Interviewer: We start from an 87-residue minibinder against a DUF7704 domain-containing protein from Gloniaceae.

The target sequence is: MSSTNIKIPLPYRLFHQTLEPIFALSGAYMALFRTPSYLQTIAPPSAYTLDSTLSPVSSLLLAHEASLYVQFALCEVLVLRLTSDIRIWRALVFSLLFSDIGHLYAAYLVLGPTFWNMQGWRSQEWTNLGTLWFGLALRVAFMCGIGMEKSKSEVRGRRVKTTR

The starting binder is: SVEALKATQRGLINFLDFLAEQIPKAQAYLEENPGDLEARGLLLVLSMASAITKAQAAEYAEELLEEADDDDEEADEIVDRVQAHLN

The predicted pose of the binder on its target:
């Protein structure tokens, strides 16, 4: 029985409730089971040496990251799907901005000047950084209220289509 | 808008069609290779992607019915295709 009639626009809902959770789950899978491809995506070749074995500490950290990706995806799907309360959405999206900033900072640390030079980006940088910057921009737009309109109170006379 | 809902739903339906094809293949493989942990991880991801996409498709199908005109046959067809996946 909320007094607010604000409906969250489709792009914000699609991205946070479906696209990003699936990407996060895919990332967790790659971190655990397709590790060389995952590392090539998040870091330049100069940042790692491909030998036959990762150190135990590196494997541990990747497993921790994968578990946090799963938790992140579940938070988006479960929390944001169970509510349309704008205050809860703003709180969660705000917390996700810190993940965006942290990932972008980590990418900056390993890429150095390439981070700012889009001409030098491999397809992996476009995949990793493009996704990170797009997500950051979308979340900033959400926090700024872009596209937020009050829903109309009048219901259209559409016949409800039911299946049984 | 209605057109955005329709375009989104077409994409979700196509993805659900793909998942409906791939999940049984992964299940069949695992019946003959039960100890393959990489394949179990893949099946889990595909299954979760299916559940997540179905939830979104169901939500947007309801929204499409509310927003589309009563005589919008394309909207009705899209909703029917979504319902087929939910069953």

How does it sit?

Designer: Every structure and binding effect here is predicted, and none is measured. The binder's second helix lies along a largely helical, hydrophobic stretch of the target. At one end, binder E38 pairs with target R34, and binder L42 meets target Y29. In the middle, binder V45, M48, A49 and I52 cover target I22, L25 and their neighbours, while binder Q56 hydrogen-bonds to target T18. At the far end, binder E59 and E63 face target K7, R13 and R81. Binder Y60, with L5 and T8 from the first helix, meets target L10 and L14.

Interviewer: Say we engineer A55M/L64V/E67L into the binder. A55 rests against target R81, E67 grazes target K7, and L64 has no lasting contact. Is the prediction gain, loss or no real change?

Designer: No real change in predicted binding, so the starting design remains the current lead. M55 reaches target V77 as well as R81, while V64 and L67 stay clear of the target. The extra contact brings no net benefit in this combination.

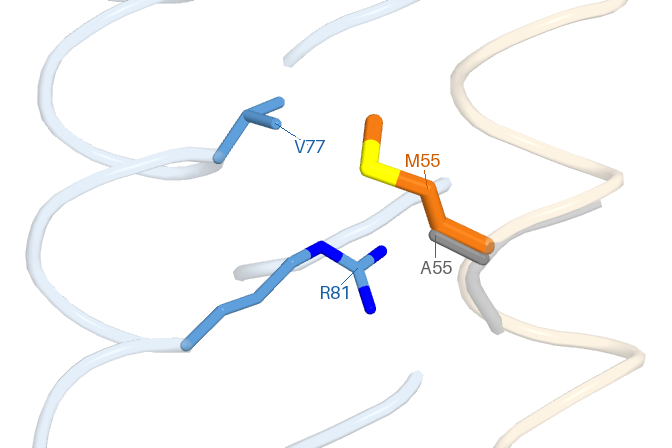
A55M beside target V77 and R81, with the old side chain gray, the new one orange and target residues blue. Only one of the repeated predictions is pictured each time, with dashes for its possible hydrogen bonds; the discussion ignores those that don't recur across predictions.

Interviewer: Binder T53 only brushes target T18 and I22. Is predicted binding impaired by T53I?

Designer: No, it's preserved, and the current lead stays. I53 settles against target I22, but binder L5 leaves target L10, binder Y60 loses its hydrogen bond to that residue's backbone, and binder E63 loses target K7. The gain and losses may cancel.

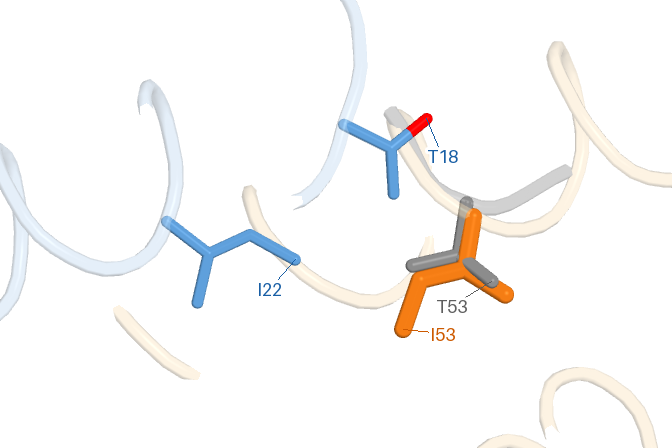
T53I with target T18 and I22.

Interviewer: Binder P24 makes no lasting contact, L37 skims target F33, and V45 lies against target L25 and Y29. Is P24A/L37R/V45F expected to enhance or reduce affinity?

Designer: It's expected to enhance it, and this mutant becomes the current lead, with all three substitutions carried forward. F45 spreads across target I22, L25 and S26, while A24 stays off the target and R37 still only skims F33. A broad ring plausibly covers this hydrophobic surface better than valine, though this mutant alone can't assign the credit.

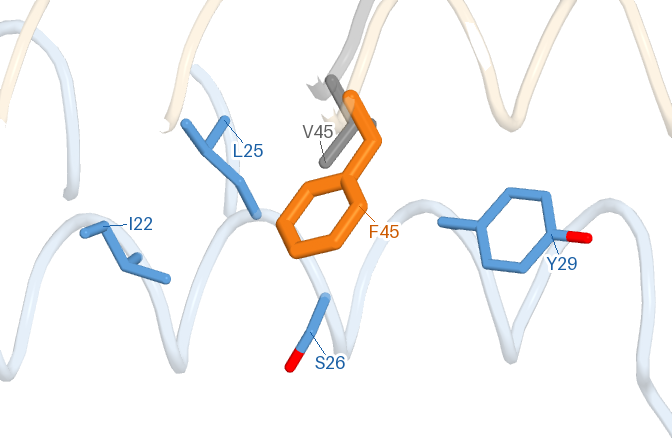
V45F with target I22, L25, S26 and Y29.

Interviewer: Binder R37 skims target F33, L42 touches target Y29, and Y60 contacts target L10 and hydrogen-bonds to the backbone of target L14. Does R37L/L42A/Y60M make a weaker binder?

Designer: No, modelled binding is about the same, so none of these is kept. L37 still skims F33, A42 still reaches Y29, and M60 keeps L10 without the hydrogen bond. Binder Q56 picks up target L14, while binder L5 loses L10. That hydrogen bond looks dispensable, at least in this combination.

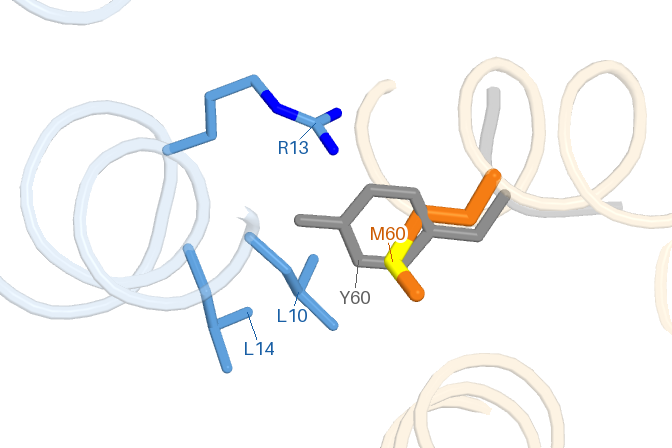
Y60M with target L10, R13 and L14.

Interviewer: The binder has its own Y29, in the first helix, with no stable target contact. Could Y29D boost affinity?

Designer: No, predicted binding stays level, and the current lead stands. D29 doesn't engage the target either, which probably explains why such a different side chain matters so little.

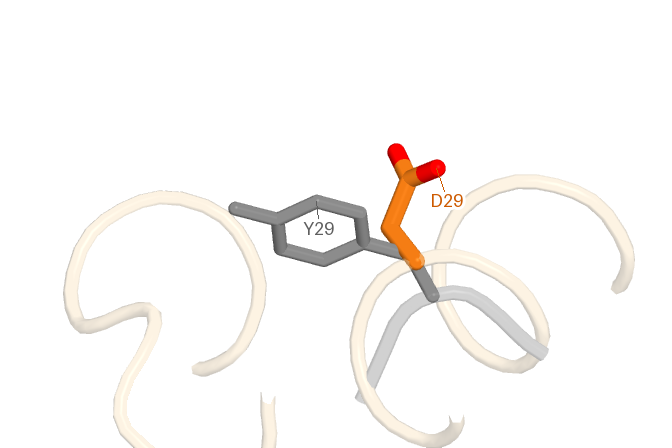
Binder Y29D, with no target residue close enough to be drawn.

Interviewer: Say we introduce E38I/F45L/T53I. Binder E38 forms a salt bridge with target R34, F45 covers target I22, L25 and S26, and T53 brushes target T18 and I22. Gain, loss or no real change?

Designer: A large predicted loss. I38 cannot form the salt bridge and only grazes target Y29, F33 and R34. L45 trades I22 for target Y29, and I53 meets I22. Binder Q56 gains a hydrogen bond to target R81, while binder L5 loses target L10. T53I was neutral alone in the starting design, so I suspect the lost charge pair, the lost ring, or both.

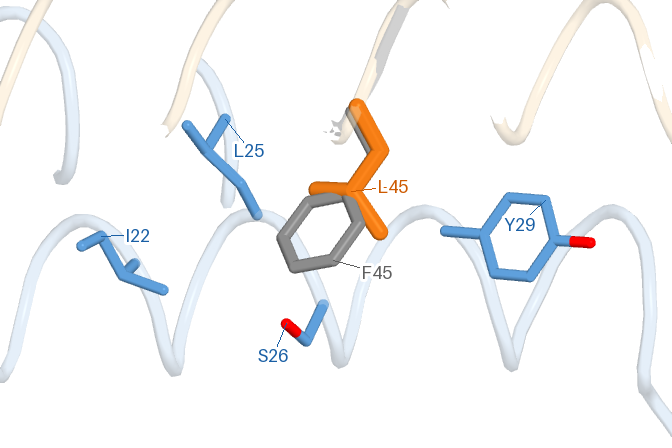
F45L with target I22, L25, S26 and Y29.

Interviewer: Binder G41 makes only glancing contact with target Y29 and F33. Is binding impaired by G41F?

Designer: Yes, it's predicted to be impaired. F41 does lie against both aromatic residues, and binder Q56 gains target L14, but binder E38 loses its packing against target R34. The ring may crowd a spot where glycine lets the helices approach closely.

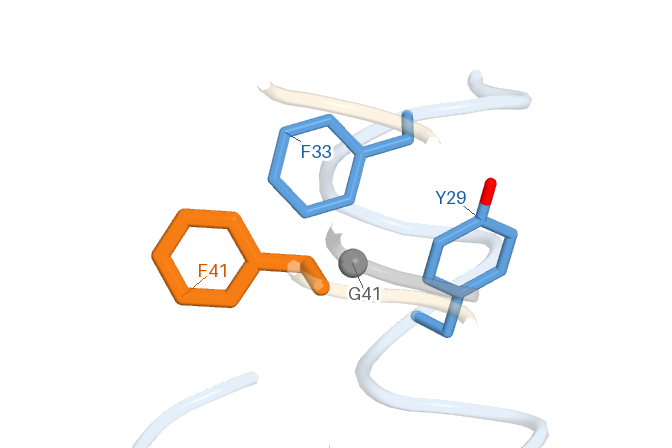
G41F with target Y29 and F33.

Interviewer: Binder Q56 sits against target T18 and hydrogen-bonds to it. Is Q56M expected to be affinity-enhancing or affinity-reducing?

Designer: Expected to be strongly reducing. The binder adopts a different pose, with M56 against target R90, A91 and F94. Methionine is similar in size to glutamine but lacks its amide, so the hydrogen bond may help fix the helix in its original position.

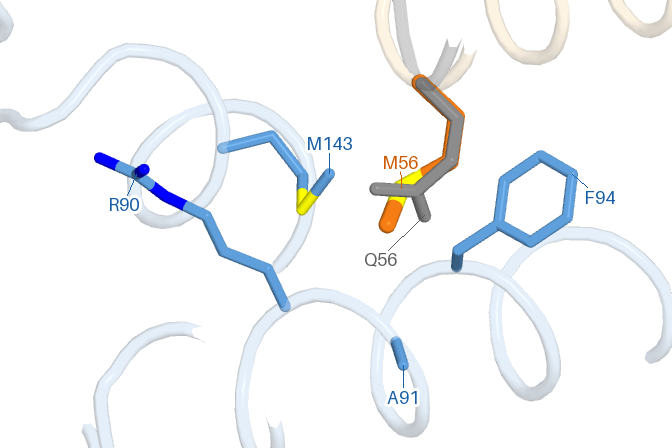
Q56M with target R90, A91, F94 and M143, the old binder laid onto the new pose.

Interviewer: Binder L42 touches target Y29, and T53 brushes target T18 and I22. Binder I52 nestles among target T18, I22 and V77, its backbone hydrogen-bonded to target R81. Does L42W/I52R/T53I weaken binding?

Designer: Yes, it's predicted to be much weaker. W42 keeps Y29, and I53 contacts T18 and I22. R52 hydrogen-bonds to T18 and the backbone of target Q17, but gives up I22 and brings a positive charge close to R81. Repulsion and poorer hydrophobic packing are plausible causes, although the bulky tryptophan could contribute.

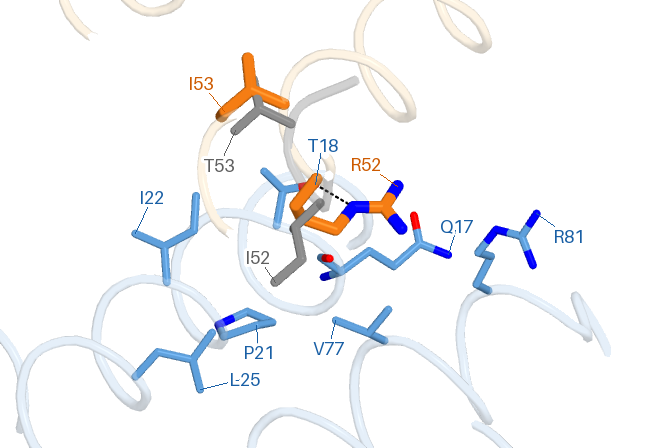
I52R and T53I with target Q17, T18, P21, I22, L25, V77 and R81.

Interviewer: Back to binder G41, just within reach of target Y29 and F33. Could G41L boost affinity?

Designer: No, it's predicted to reduce binding sharply. L41 contacts both rings, as phenylalanine did. With both larger residues faring poorly despite added contact, I infer that there is little room here, though the contacts don't explain why leucine costs more.

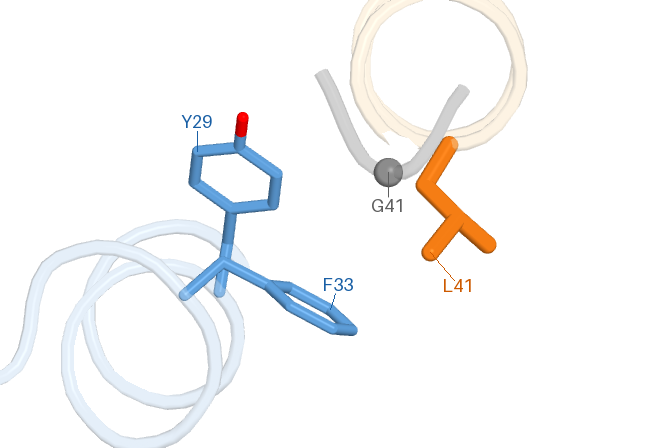
G41L with target Y29 and F33.

Interviewer: Say we make F45V alone, replacing the binder's ring over target I22, L25 and S26 with the original valine. What does the model predict?

Designer: A loss. V45 returns to target L25 and Y29 and reaches neither I22 nor S26. This isolates position 45 and shows that the phenylalanine contributes in its own right, probably through wider coverage of that patch.

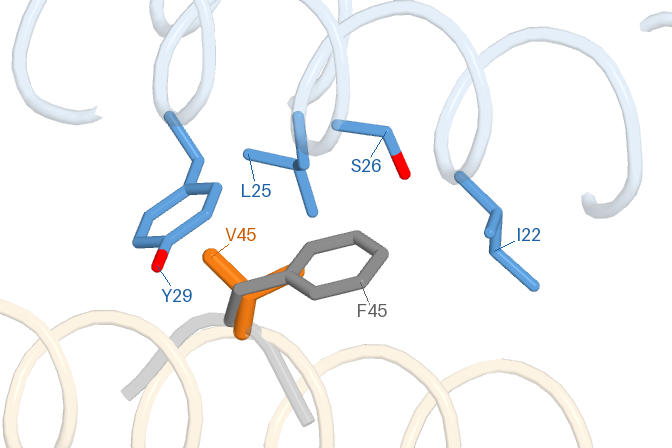
F45V with target I22, L25, S26 and Y29.

Interviewer: Binder R37 skims target F33, F45 spans that same patch, and A55 now only grazes target R81. Is binding impaired by R37Y/F45T/A55D?

Designer: Yes, modelled binding is impaired. Y37 remains marginal, and D55 gains a salt bridge with R81. T45 contacts target L25 and Y29, just as valine does. Losing the ring is the likeliest cause, and the new charge pair isn't enough to rescue the mutant.

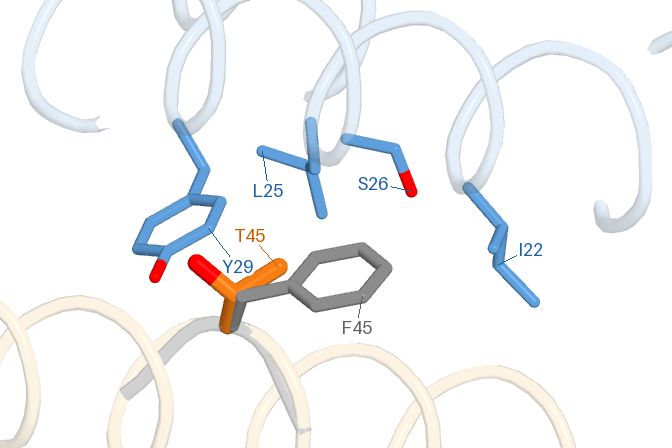
F45T with target I22, L25, S26 and Y29.

Interviewer: Binder E63 forms salt bridges with target K7 and R13. Is E63Y expected to enhance or reduce affinity?

Designer: It's expected to reduce it greatly. The predicted pose changes, and Y63 ends up against target R87. A neutral ring can't replace a carboxylate between positive side chains, so E63 probably anchors this end of the helix.

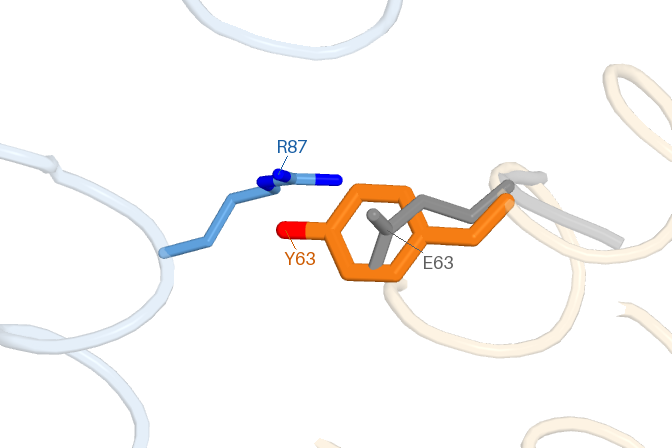
E63Y with target R87, the old binder laid onto the new pose.

Interviewer: Binder A49 tucks against target I22. Does A49G make this a weaker binder?

Designer: Yes, weaker in the prediction. G49 scarcely reaches target I22 and L25. Binder I52 loses I22 too, and binder F45 shifts from target I22 and S26 to target A28, Y29 and V70. The alanine's methyl group seems to organize the packing around I22, and glycine may also loosen the helix.

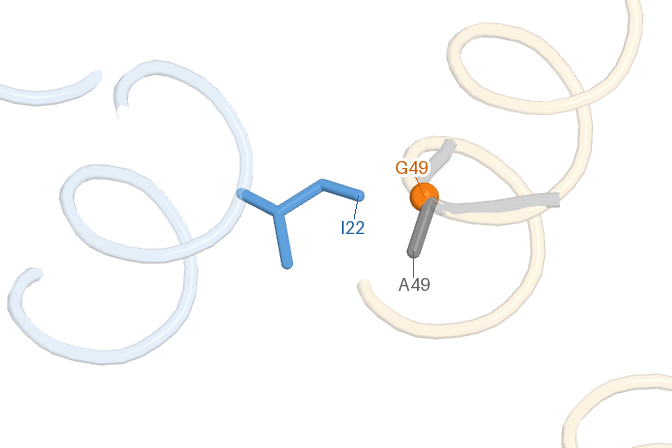
A49G with target I22.

Interviewer: Binder Y60 rests against target L10, with a hydrogen bond to the backbone of target L14. Could Y60F boost affinity?

Designer: Yes, it's predicted to boost binding, and this mutant becomes the current lead. F60 keeps L10 and drops the hydrogen bond. The contacts alone don't explain the gain. Perhaps the hydroxyl costs more to strip of water than its bond repays. Methionine also lacks it and brought no gain, so the ring may matter, although that mutant had other substitutions.

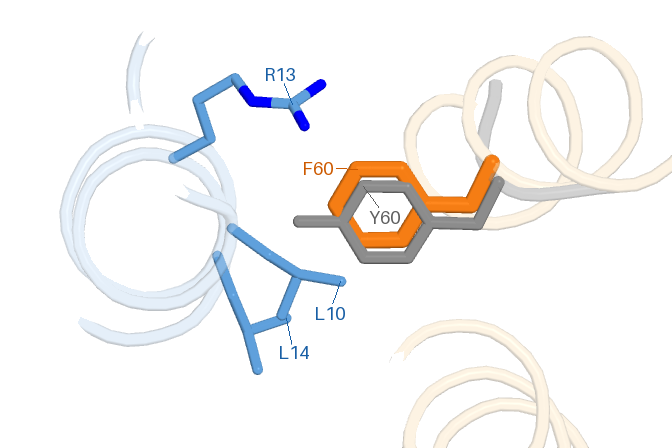
Y60F with target L10, R13 and L14.

Interviewer: Say we put Y29D/D36S/A55D into the binder. Its Y29 and loop residue D36 have no lasting target contact, and A55 grazes target R81. Gain, loss or no real change?

Designer: No real change is predicted, so the current lead stays. D29 and S36 remain off the target, D55 again pairs with R81, and binder F15 gains contact with target I22. That salt bridge may be too exposed to water to add much.

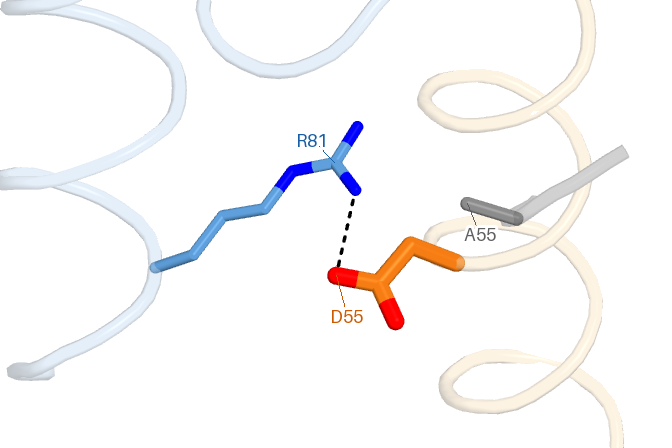
A55D with target R81.

Interviewer: Which design comes out best overall?

Designer: The one carrying P24A/L37R/V45F/Y60F. Its predicted binding is far better than the starting design's, and its interface is modelled with confidence.

Its sequence is: SVEALKATQRGLINFLDFLAEQIAKAQAYLEENPGDREARGLLLFLSMASAITKAQAAEFAEELLEEADDDDEEADEIVDRVQAHLN

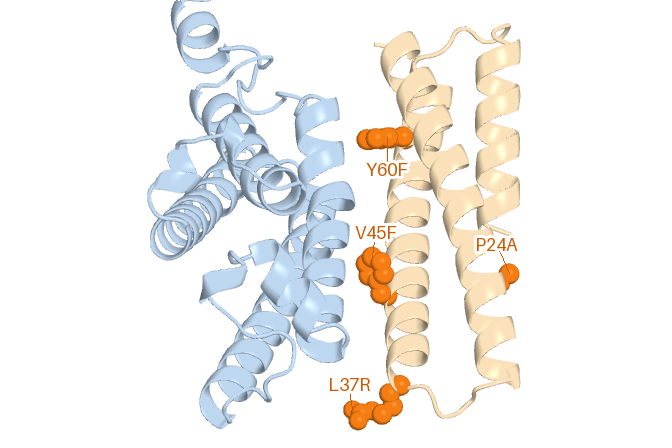
The final complex, with the target pale blue, the binder pale orange and side chains that differ from the start as orange spheres.

Interviewer: What does this target want from a binder?

Designer: The predictions favor a helix with a close-fitting hydrophobic middle and acidic ends. On the binder, that means phenylalanine at 45 over target I22, L25 and S26, alanine at 49 against target I22, and phenylalanine at 60 against target L10. Glutamine at 56 supplies hydrogen bonds to target Q17 and T18, and glutamate at 63 pairs with target K7 and R13. Isoleucine at 52 and glutamate at 38, facing target R34, also look worth keeping, though they were changed only in combinations.

The predictions argue against bulk at binder position 41, smaller residues at 45 or 49, and removing the amide at 56 or the charge at 63. A positive charge near target R81 is also suspect. Added contacts at binder positions 53 and 55 bring no evident benefit, so this target appears to reward fit more than extra contact.